# Interface mutations in a nanobody designed against a Bradyrhizobium GFA family protein

The target is a GFA family protein from an unclassified Bradyrhizobium, and the sequence used may represent a single domain. The binder is a 125-residue nanobody (VHH). All structures and binding outcomes described here come from computation, not from measurement.

Target sequence: MNDGGKSEELHEGGCLCGAVRFRTVGAPIKVTVCHCPLCQRTSGSAFTVELIFLRKAVGFEGAPSSTYTYRSPDHGRLLHYNFCPTCGTRLGVTLERFPTLQIIYAGVYDDPSWVKPDSHIFTRSAAAWTLLPEDVDCFSANMMDEQGNPQKPLARKVW

Starting nanobody: QVQLVESGGGSVQAGGSLRLSCAASGRTDSLKYMAWFRQAPGKERENVAVIFSSGDDTYYAESVKGRFTISRDNAKNTVYLQMNSLKPEDTAVYYCAADSDLASVFFNPNKIDYWGQGTQVTVSS

The two are predicted to dock like this:
């Protein structure tokens, strides 16, 4: 993230095969690294890097994405995963809890080099080989509890 | 540079309705949202509802979904909270809030810049 005043910042991306495209206008509300087991399984990776936008800041173009809907057994709410039906690329997710938000994954931008995570969540399930940063907040679970109260970040880890 | 003034609080019996108003003045053109929070005695302040600058995007806490409606009158620069089917658990001081940083309402309410003075809502059983 650079200095403020980039209200018309535009970044583009899409799936591997090029059928589904998108663009985002302006800076994300939040850029978080999620280490939860669901994010690990759905990505096939140690974590996801999630850019959180208002839905209206995200424009999808080209072929329509498909949606896979999952009900979390932990809280009972729906997650709607967006993916390209042709090549399987997962583009993002929308949440029943926050219906005005769209999450976009960092790796599907054409150039993700501008993406700067500002938080880590669910670090209690982070892979043992993952080093957590010192300069951003890291949370054992979510940033907010189920009642919407802020949770306290962890103390820094230094190796 | 933003002033928020709540009104419309009062006492009502369970099952009743109230409508809160929050008039905004000053440099309001940079605000990204207006919101209602509430604080019951002995409890922490909690978000109730949010309306974003467009006026067509809203968010509600689970405890009030289907009962409360947030809306905006842009001509009056005023945000409303229509509270229906009130329960004794809704008793609290209700605060209007606003900020230019969307992250604050979703992820860090302690950093919200502008708050009203609050209006009391009491729901008797």
């Amino acid at each position: 993230m650079n200095d403020g005043g980039k209200s018309e910042e535009l970044h583009e991306g899409g799936c591997l095969c090029g059928a589904v495209r998108f663009r985002t206008v302006g800076a994300p509300i939040k850029v978080t690294v999620c280490h939860c087991p669901l994010c690990q399984r759905t990505s096939g990776s140690a974590f996801t890097v999630e850019l959180i936008f208002l839905r209206k800041a995200v424009g999808f173009e080209g072929a329509p994405s498909s949606t896979y809907t999952y009900r979390s057994p932990d809280h009972g709410r729906l997650l709607h995963y967006n993916f390209c039906p042709t090549c399987g690329t997962r583009l993002g997710v929308t949440l029943e809890r926050f219906p005005t938000l769209q999450i976009i994954y960092a790796g599907v931008y054409d150039d993700p080099s501008w993406v700067k995570p500002d938080s880590h969540i669910f670090t209690r399930s982070a892979a043992a080989w993952t080093l957590l940063p010192e300069d951003v907040d890291c949370f054992s679970a979510n940033m907010m509890d189920e009642q919407g109260n802020p949770q306290k970040p962890l103390a820094r880890k230094v190796w | 540079q933003v002033q928020l003034v709540e009104s419309g609080g009062g006492s009502v019996q369970a099952g009743g309705s109230l409508r809160l108003s929050c008039a905004a003045s000053g440099r309001t053109d940079s605000l990204k949202y207006m919101a209602w929070f509430r604080q019951a005695p002995g409890k922490e302040r909690e978000n109730v509802a949010v309306i974003f600058s467009s006026g067509d995007d809203t968010y509600y806490a689970e405890s009030v979904k289907g009962r409360f409606t947030i809306s905006r009158d842009n001509a009056k620069n005023t945000v409303y909270l229509q509270m229906n089917s009130l329960k004794p658990e809704d008793t609290a001081v209700y605060y209007c809030a606003a900020d230019s940083d969307l992250a604050s309402v979703f992820f860090n309410p302690n950093k919200i810049d502008y708050w009203g003075q609050g209006t009391q809502v009491t729901v008797s059983s």

Residues are numbered sequentially along each chain, not by an antibody scheme. The starting design engages the target through CDR2 and CDR3. In CDR2, Phe52 and Asp57 rest against target Thr100. In CDR3, Leu102 lies on target Ile29 and Leu54, Phe106 on Phe98 and Leu101, Phe107 on Ile29, Lys30, Ile52 and Met143, and Pro109 on Met144 and Pro150.

Each variant is built from and compared with the template, meaning the best design so far. Mutated residues always belong to the nanobody.

## CDR3 beside target Ile29

The first variant changes Phe107 to Val, removing a ring that contacts target Ile29, Lys30, Ile52 and Met143. It is predicted to bind much more weakly than the starting design. No reliable binding mode emerges. Valine is hydrophobic but short, and probably cannot span the surface that the ring covers.

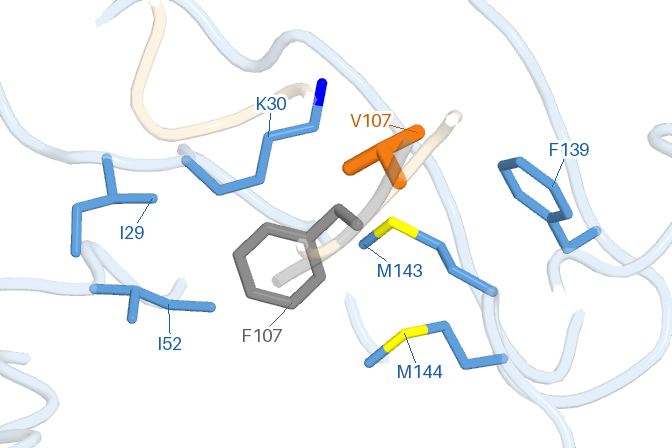
Phe107 to Val near target Ile29, Lys30, Ile52 and Met143, with the old side chain in gray, the new one in orange and target residues in blue. Each close-up shows one of several predicted models, with close polar atoms joined by dashes; only those that persist from model to model count as bonds in the text.

Next comes Ala103 to Gln, at a position that only grazes target Ile29. Predicted affinity is lower, and the complex is not modelled with confidence. The longer side chain may be hard to accommodate this close to the target.

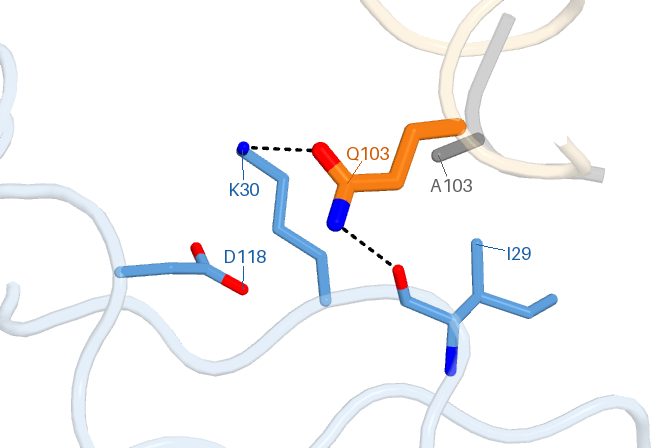
Ala103 to Gln, with target Ile29, Lys30 and Asp118.

## CDR2 and the contacts around target Leu54

One variant combines Ser54 to Asp with Thr58 to His. The serine lightly touches target Lys56, and the threonine lightly touches target Thr100. The pair is expected to give a stronger binder and becomes the template. Asp54 makes marginal contact with target Leu54 and Lys56, His58 remains at the edge of Thr100, and framework Glu44 now meets target Asn149. A carboxylate near the lysine is plausibly favorable, but the contributions of the two mutations cannot be separated.

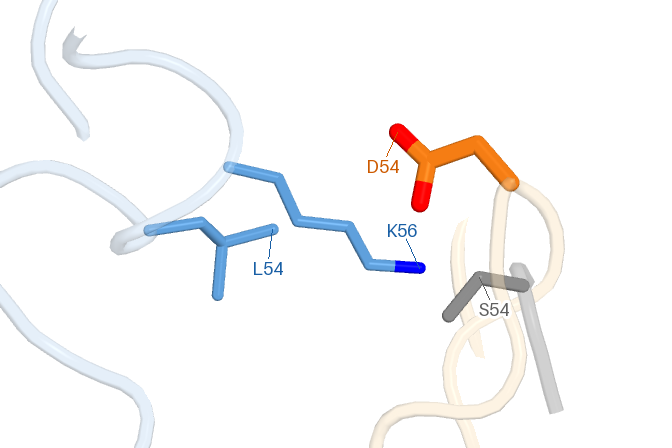
Ser54 to Asp, with target Leu54 and Lys56.

Back in CDR3, Phe107 to Gln puts a polar side chain where the ring meets target Ile29, Lys30, Ile52 and Met143. Predicted affinity falls sharply, with no dependable placement of the nanobody. A flexible amide is likely a poor substitute for a broad ring on this mostly nonpolar patch.

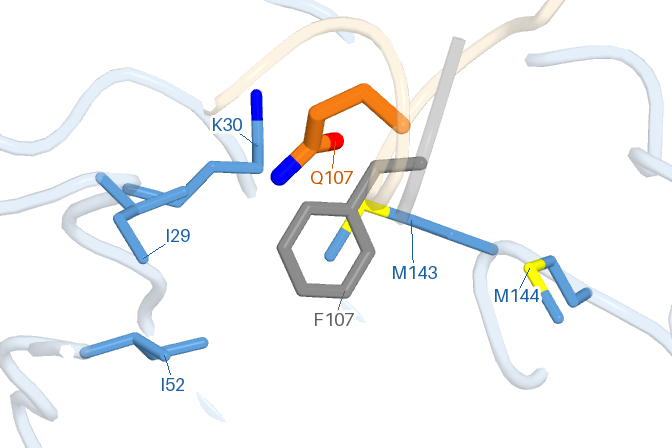
Phe107 to Gln, superposed on the template's pose, with target Ile29, Lys30, Ile52 and Met143.

His58 to Thr, which reverts a residue bordering target Thr100, is paired with Asp113 to Ala, at a CDR3 position with no persistent target contact. This variant is predicted to bind more weakly, so His58 and Asp113 stay. Neither new residue contacts the target consistently. The contacts do not explain the loss, and either mutation could be responsible.

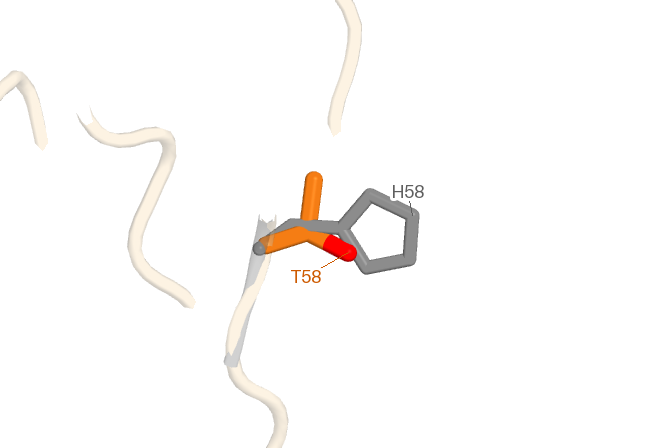
His58 to Thr, with the template superposed on the variant's pose and no target residue near enough to draw.

Leu102 to Gln replaces the side chain lying across target Ile29 and Leu54. The result is expected to be a far weaker binder, and its position on the target is uncertain. Glutamine is similar in size to leucine, but its amide would find no hydrogen-bond partner in these aliphatic side chains.

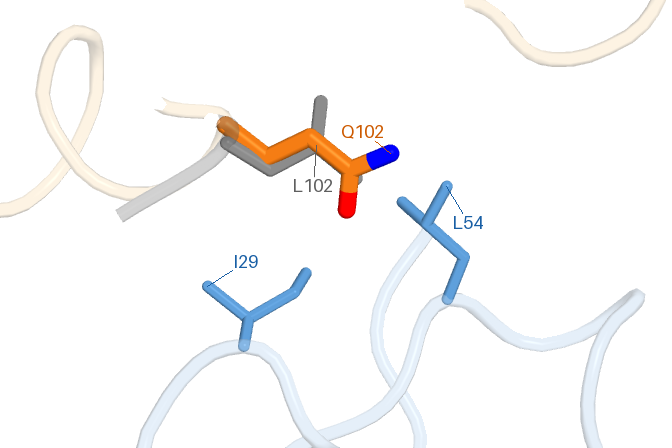
Leu102 to Gln, with target Ile29 and Leu54.

## The target loop around Thr100

Tyr59 to Gln removes a CDR2 ring that rests on target Phe98 and Pro99. Predicted affinity is higher, and the mutation is carried forward. Gln59 keeps the Pro99 contact and forms a hydrogen bond to target Thr100, while Phe106 gains contact with target Leu54. The amide appears to suit the loop because it can both lie against it and pair with its polar groups.

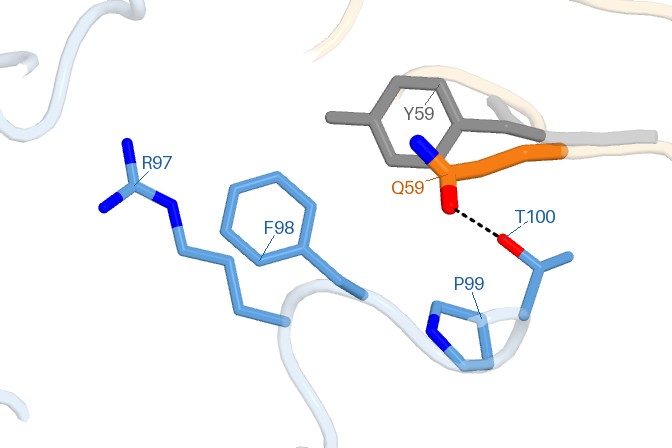
Tyr59 to Gln, with target Arg97, Phe98, Pro99 and Thr100.

Nearby, Asp57 to Trp enlarges a residue that in this template just reaches target Lys56 and Thr100. The variant is predicted to bind far more weakly and yields no convincing complex. The indole may be too bulky for the space, and losing a negative charge near the lysine may add to the cost.

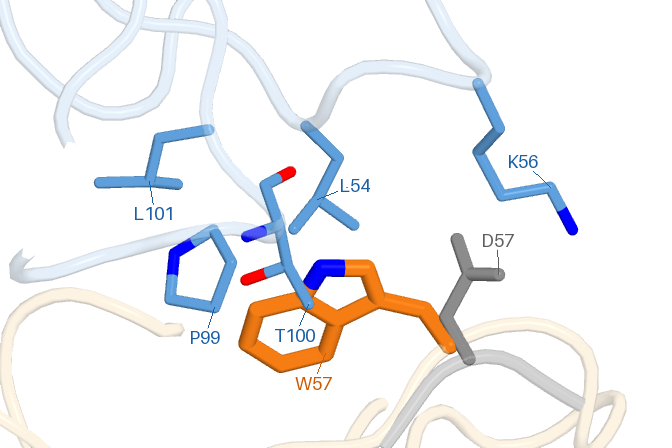
Asp57 to Trp, superposed on the template's pose, with target Leu54, Lys56, Pro99 and Thr100.

## Nonpolar contacts of CDR2 and CDR3 and their neighbors

Phe107 to Ala leaves only a methyl group facing target Ile29, Lys30, Ile52 and Met143. A much weaker binder is expected. The model settles on no clear pose, which fits the idea that the ring anchors CDR3.

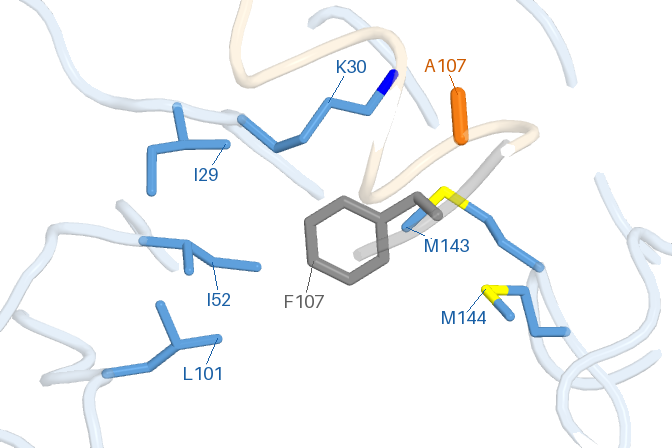
Phe107 to Ala, superposed on the template's pose, with target Ile29, Lys30, Ile52 and Met143.

In CDR2, Phe52 to Trp expands the ring that sits against target Leu54 and Thr100. Predicted affinity drops. Trp52 retains Leu54 but loses Thr100. A backbone hydrogen bond between nanobody Asp54 and target Lys56 also disappears, as does the contact of Ala103 with target Lys30. The larger ring probably disturbs the fit of the residues around it.

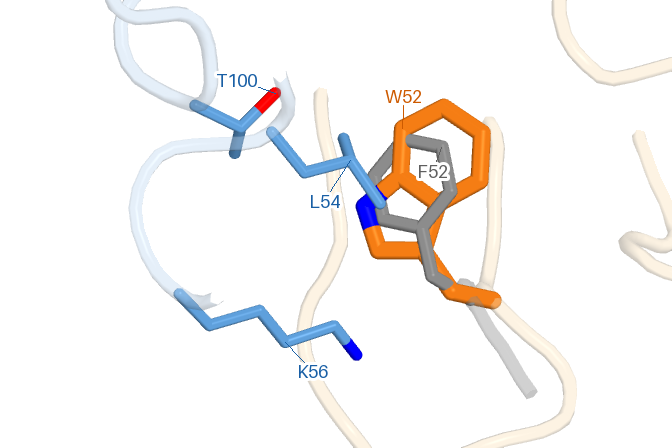
Phe52 to Trp, with target Leu54, Lys56 and Thr100.

Gln59 to Ala removes the side chain that touches target Pro99 and hydrogen-bonds to Thr100. This variant is predicted to bind more weakly than the template. Ala59 only brushes Thr100, and Ala103 again loses target Lys30. The earlier gain therefore seems to reflect what glutamine supplies, beyond simply removing tyrosine's bulk.

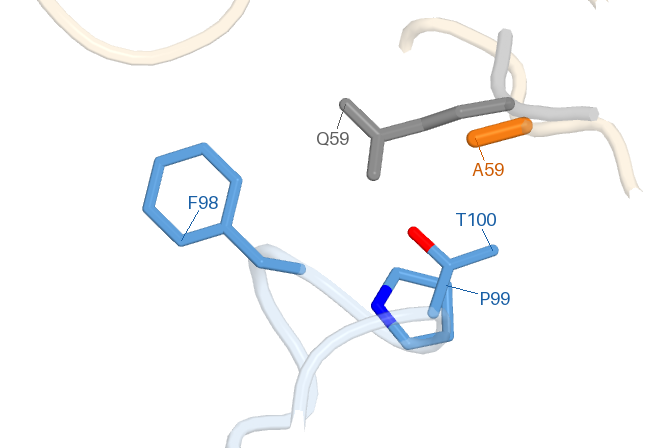
Gln59 to Ala, with target Phe98, Pro99 and Thr100.

Ala103, which now lies against target Lys30, is the site of the next mutation, Ala103 to Tyr. The expected result is a weaker binder. Tyr103 contacts the same lysine and gains no new partner. Taken with the glutamine variant, this suggests a preference for a small residue, although the contacts show no specific cause.

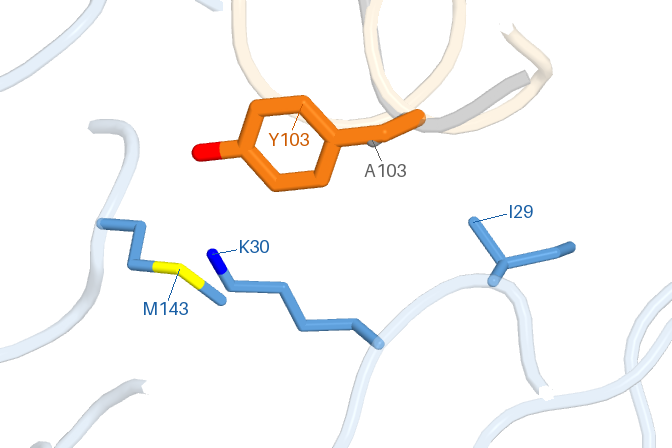
Ala103 to Tyr, with target Ile29, Lys30 and Met143.

Phe52 to Val shrinks the side chain that contacts target Leu54 and Thr100. Predicted affinity is much lower, and no trustworthy pose is found. Valine probably falls short of these residues, whereas tryptophan seems too large to fit them well.

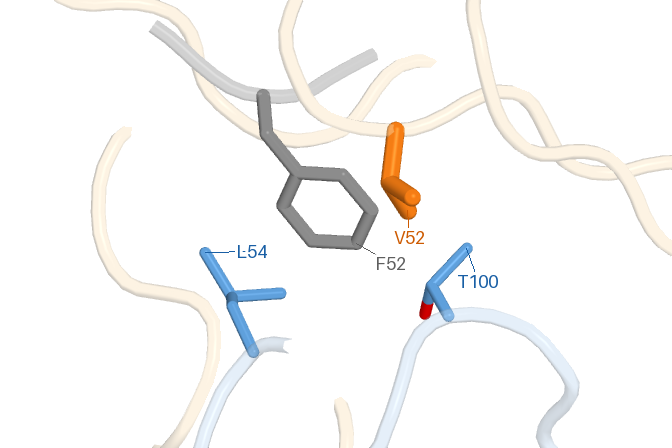
Phe52 to Val, with target Leu54 and Thr100.

Leu102 to Phe is combined with Phe106 to Asp. Both original residues contact target Ile29 and Leu54, and Phe106 also reaches target Phe98 and Leu101. The double mutant is predicted to bind much more weakly, without a well-defined complex. A charge on this hydrophobic surface is likely costly, and a ring at position 102 may crowd it, but neither effect is isolated.

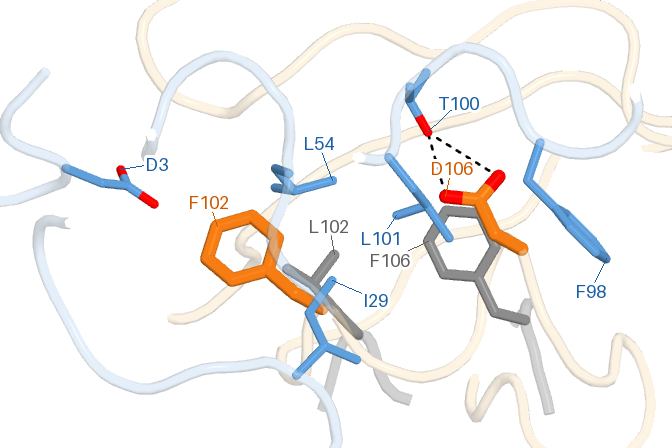
Leu102 to Phe and Phe106 to Asp, with target Ile29, Leu54, Phe98 and Leu101.

## CDR3 along target Met143 to Pro150

Pro109 to Arg alters the residue resting on target Met144 and Pro150. The variant is predicted to bind more tightly and is adopted as the template. Arg109 lies along target Asn149 and Pro150, and hydrogen-bonds to Asn149 and the backbone of Gly148. Nanobody Asn108 gains contact with Pro150, while Phe107 loses target Ile29. Arginine's length and hydrogen-bond donors probably let it use loop atoms that proline cannot.

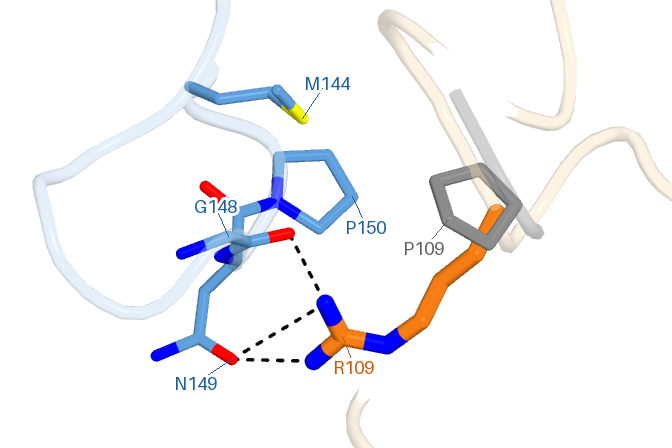
Pro109 to Arg, with target Met144, Gly148, Asn149 and Pro150.

In this template, Phe107 to Thr replaces a ring contacting target Lys30, Ile52 and Met143. Predicted affinity is far lower. Thr107 keeps only Lys30, the nanobody shifts, and Arg109 loses its hydrogen bond to target Gly148. The ring thus seems to help position the neighboring part of CDR3.

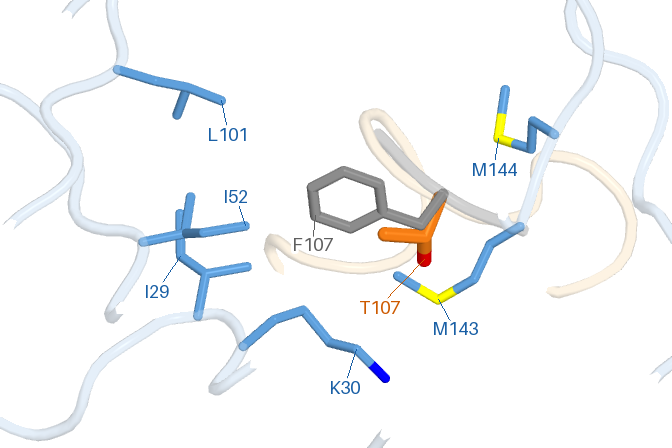
Phe107 to Thr, with target Ile29, Lys30, Ile52 and Met143.

Another variant joins Leu102 to Ile, over target Ile29 and Leu54, with Phe107 to Leu, over target Lys30, Ile52 and Met143. It is expected to be a much weaker binder, and its docking is unresolved. Both mutations preserve hydrophobicity, so shape likely matters too, though the loss cannot be assigned to either position.

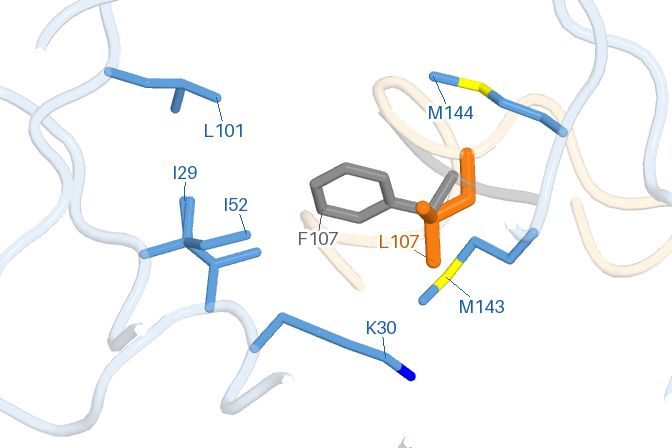
Phe107 to Leu, with target Ile29, Lys30, Ile52 and Met143.

## CDR2 beside target Lys56

Gly55 to Tyr adds a side chain at a position that has only faint contact with target Lys56. Predicted affinity rises, and the mutation is kept. Tyr55 lies against target Leu54, Lys56 and Ala57. Nanobody Asp57 makes fuller contact with Lys56, while Asp54 loses the salt bridge it forms with that lysine in the template. Covering more target surface apparently outweighs the lost ion pair.

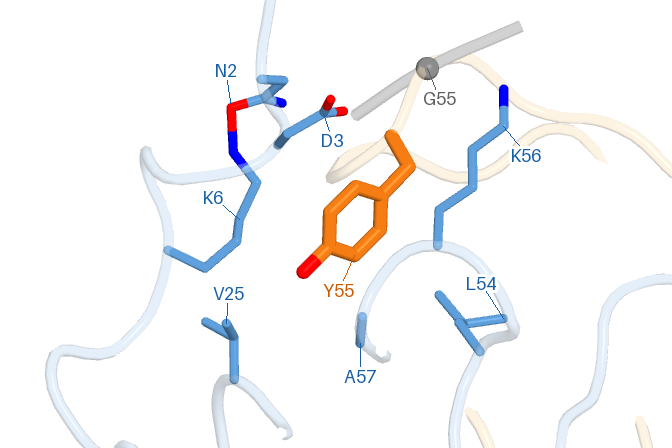
Gly55 to Tyr, with target Val25, Leu54, Lys56 and Ala57.

## The resulting design and the target's preferences

The Tyr55 variant is the best design overall. It carries Ser54 to Asp, Gly55 to Tyr, Thr58 to His, Gln in place of Tyr59, and Pro109 to Arg. Its interface is modelled with confidence, and it is predicted to bind much more tightly than the starting design.

Final nanobody: QVQLVESGGGSVQAGGSLRLSCAASGRTDSLKYMAWFRQAPGKERENVAVIFSDYDDHQYAESVKGRFTISRDNAKNTVYLQMNSLKPEDTAVYYCAADSDLASVFFNRNKIDYWGQGTQVTVSS

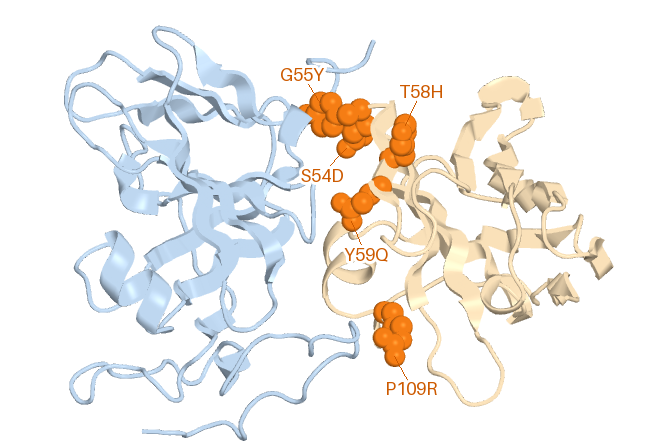
The final complex, with the target in pale blue, the nanobody in pale orange and side chains that differ from the start as orange spheres.

The predictions favor a closely fitted hydrophobic center. Phe107 covers target Lys30, Ile52 and Met143, and every variant lacking it has much lower predicted affinity. Leu102 suits target Ile29 and Leu54, and Phe52 suits target Leu54 and Thr100 better than either the larger or the smaller replacement. Phe106 extends the nonpolar contact to target Phe98 and Leu101, although it is never mutated alone.

Around that center, the predictions favor side chains that reach the target's loops and helix: an amide at position 59 to hydrogen-bond with target Thr100, arginine at 109 for target Gly148 and Asn149, and an aromatic ring at 55 against target Leu54, Lys56 and Ala57. Asp54 and His58 are supported only as a pair. The changes to avoid, by these predictions, are smaller or polar residues at 107, a polar residue at 102, resizing Phe52, truncating Gln59, and added bulk at 57 or 103.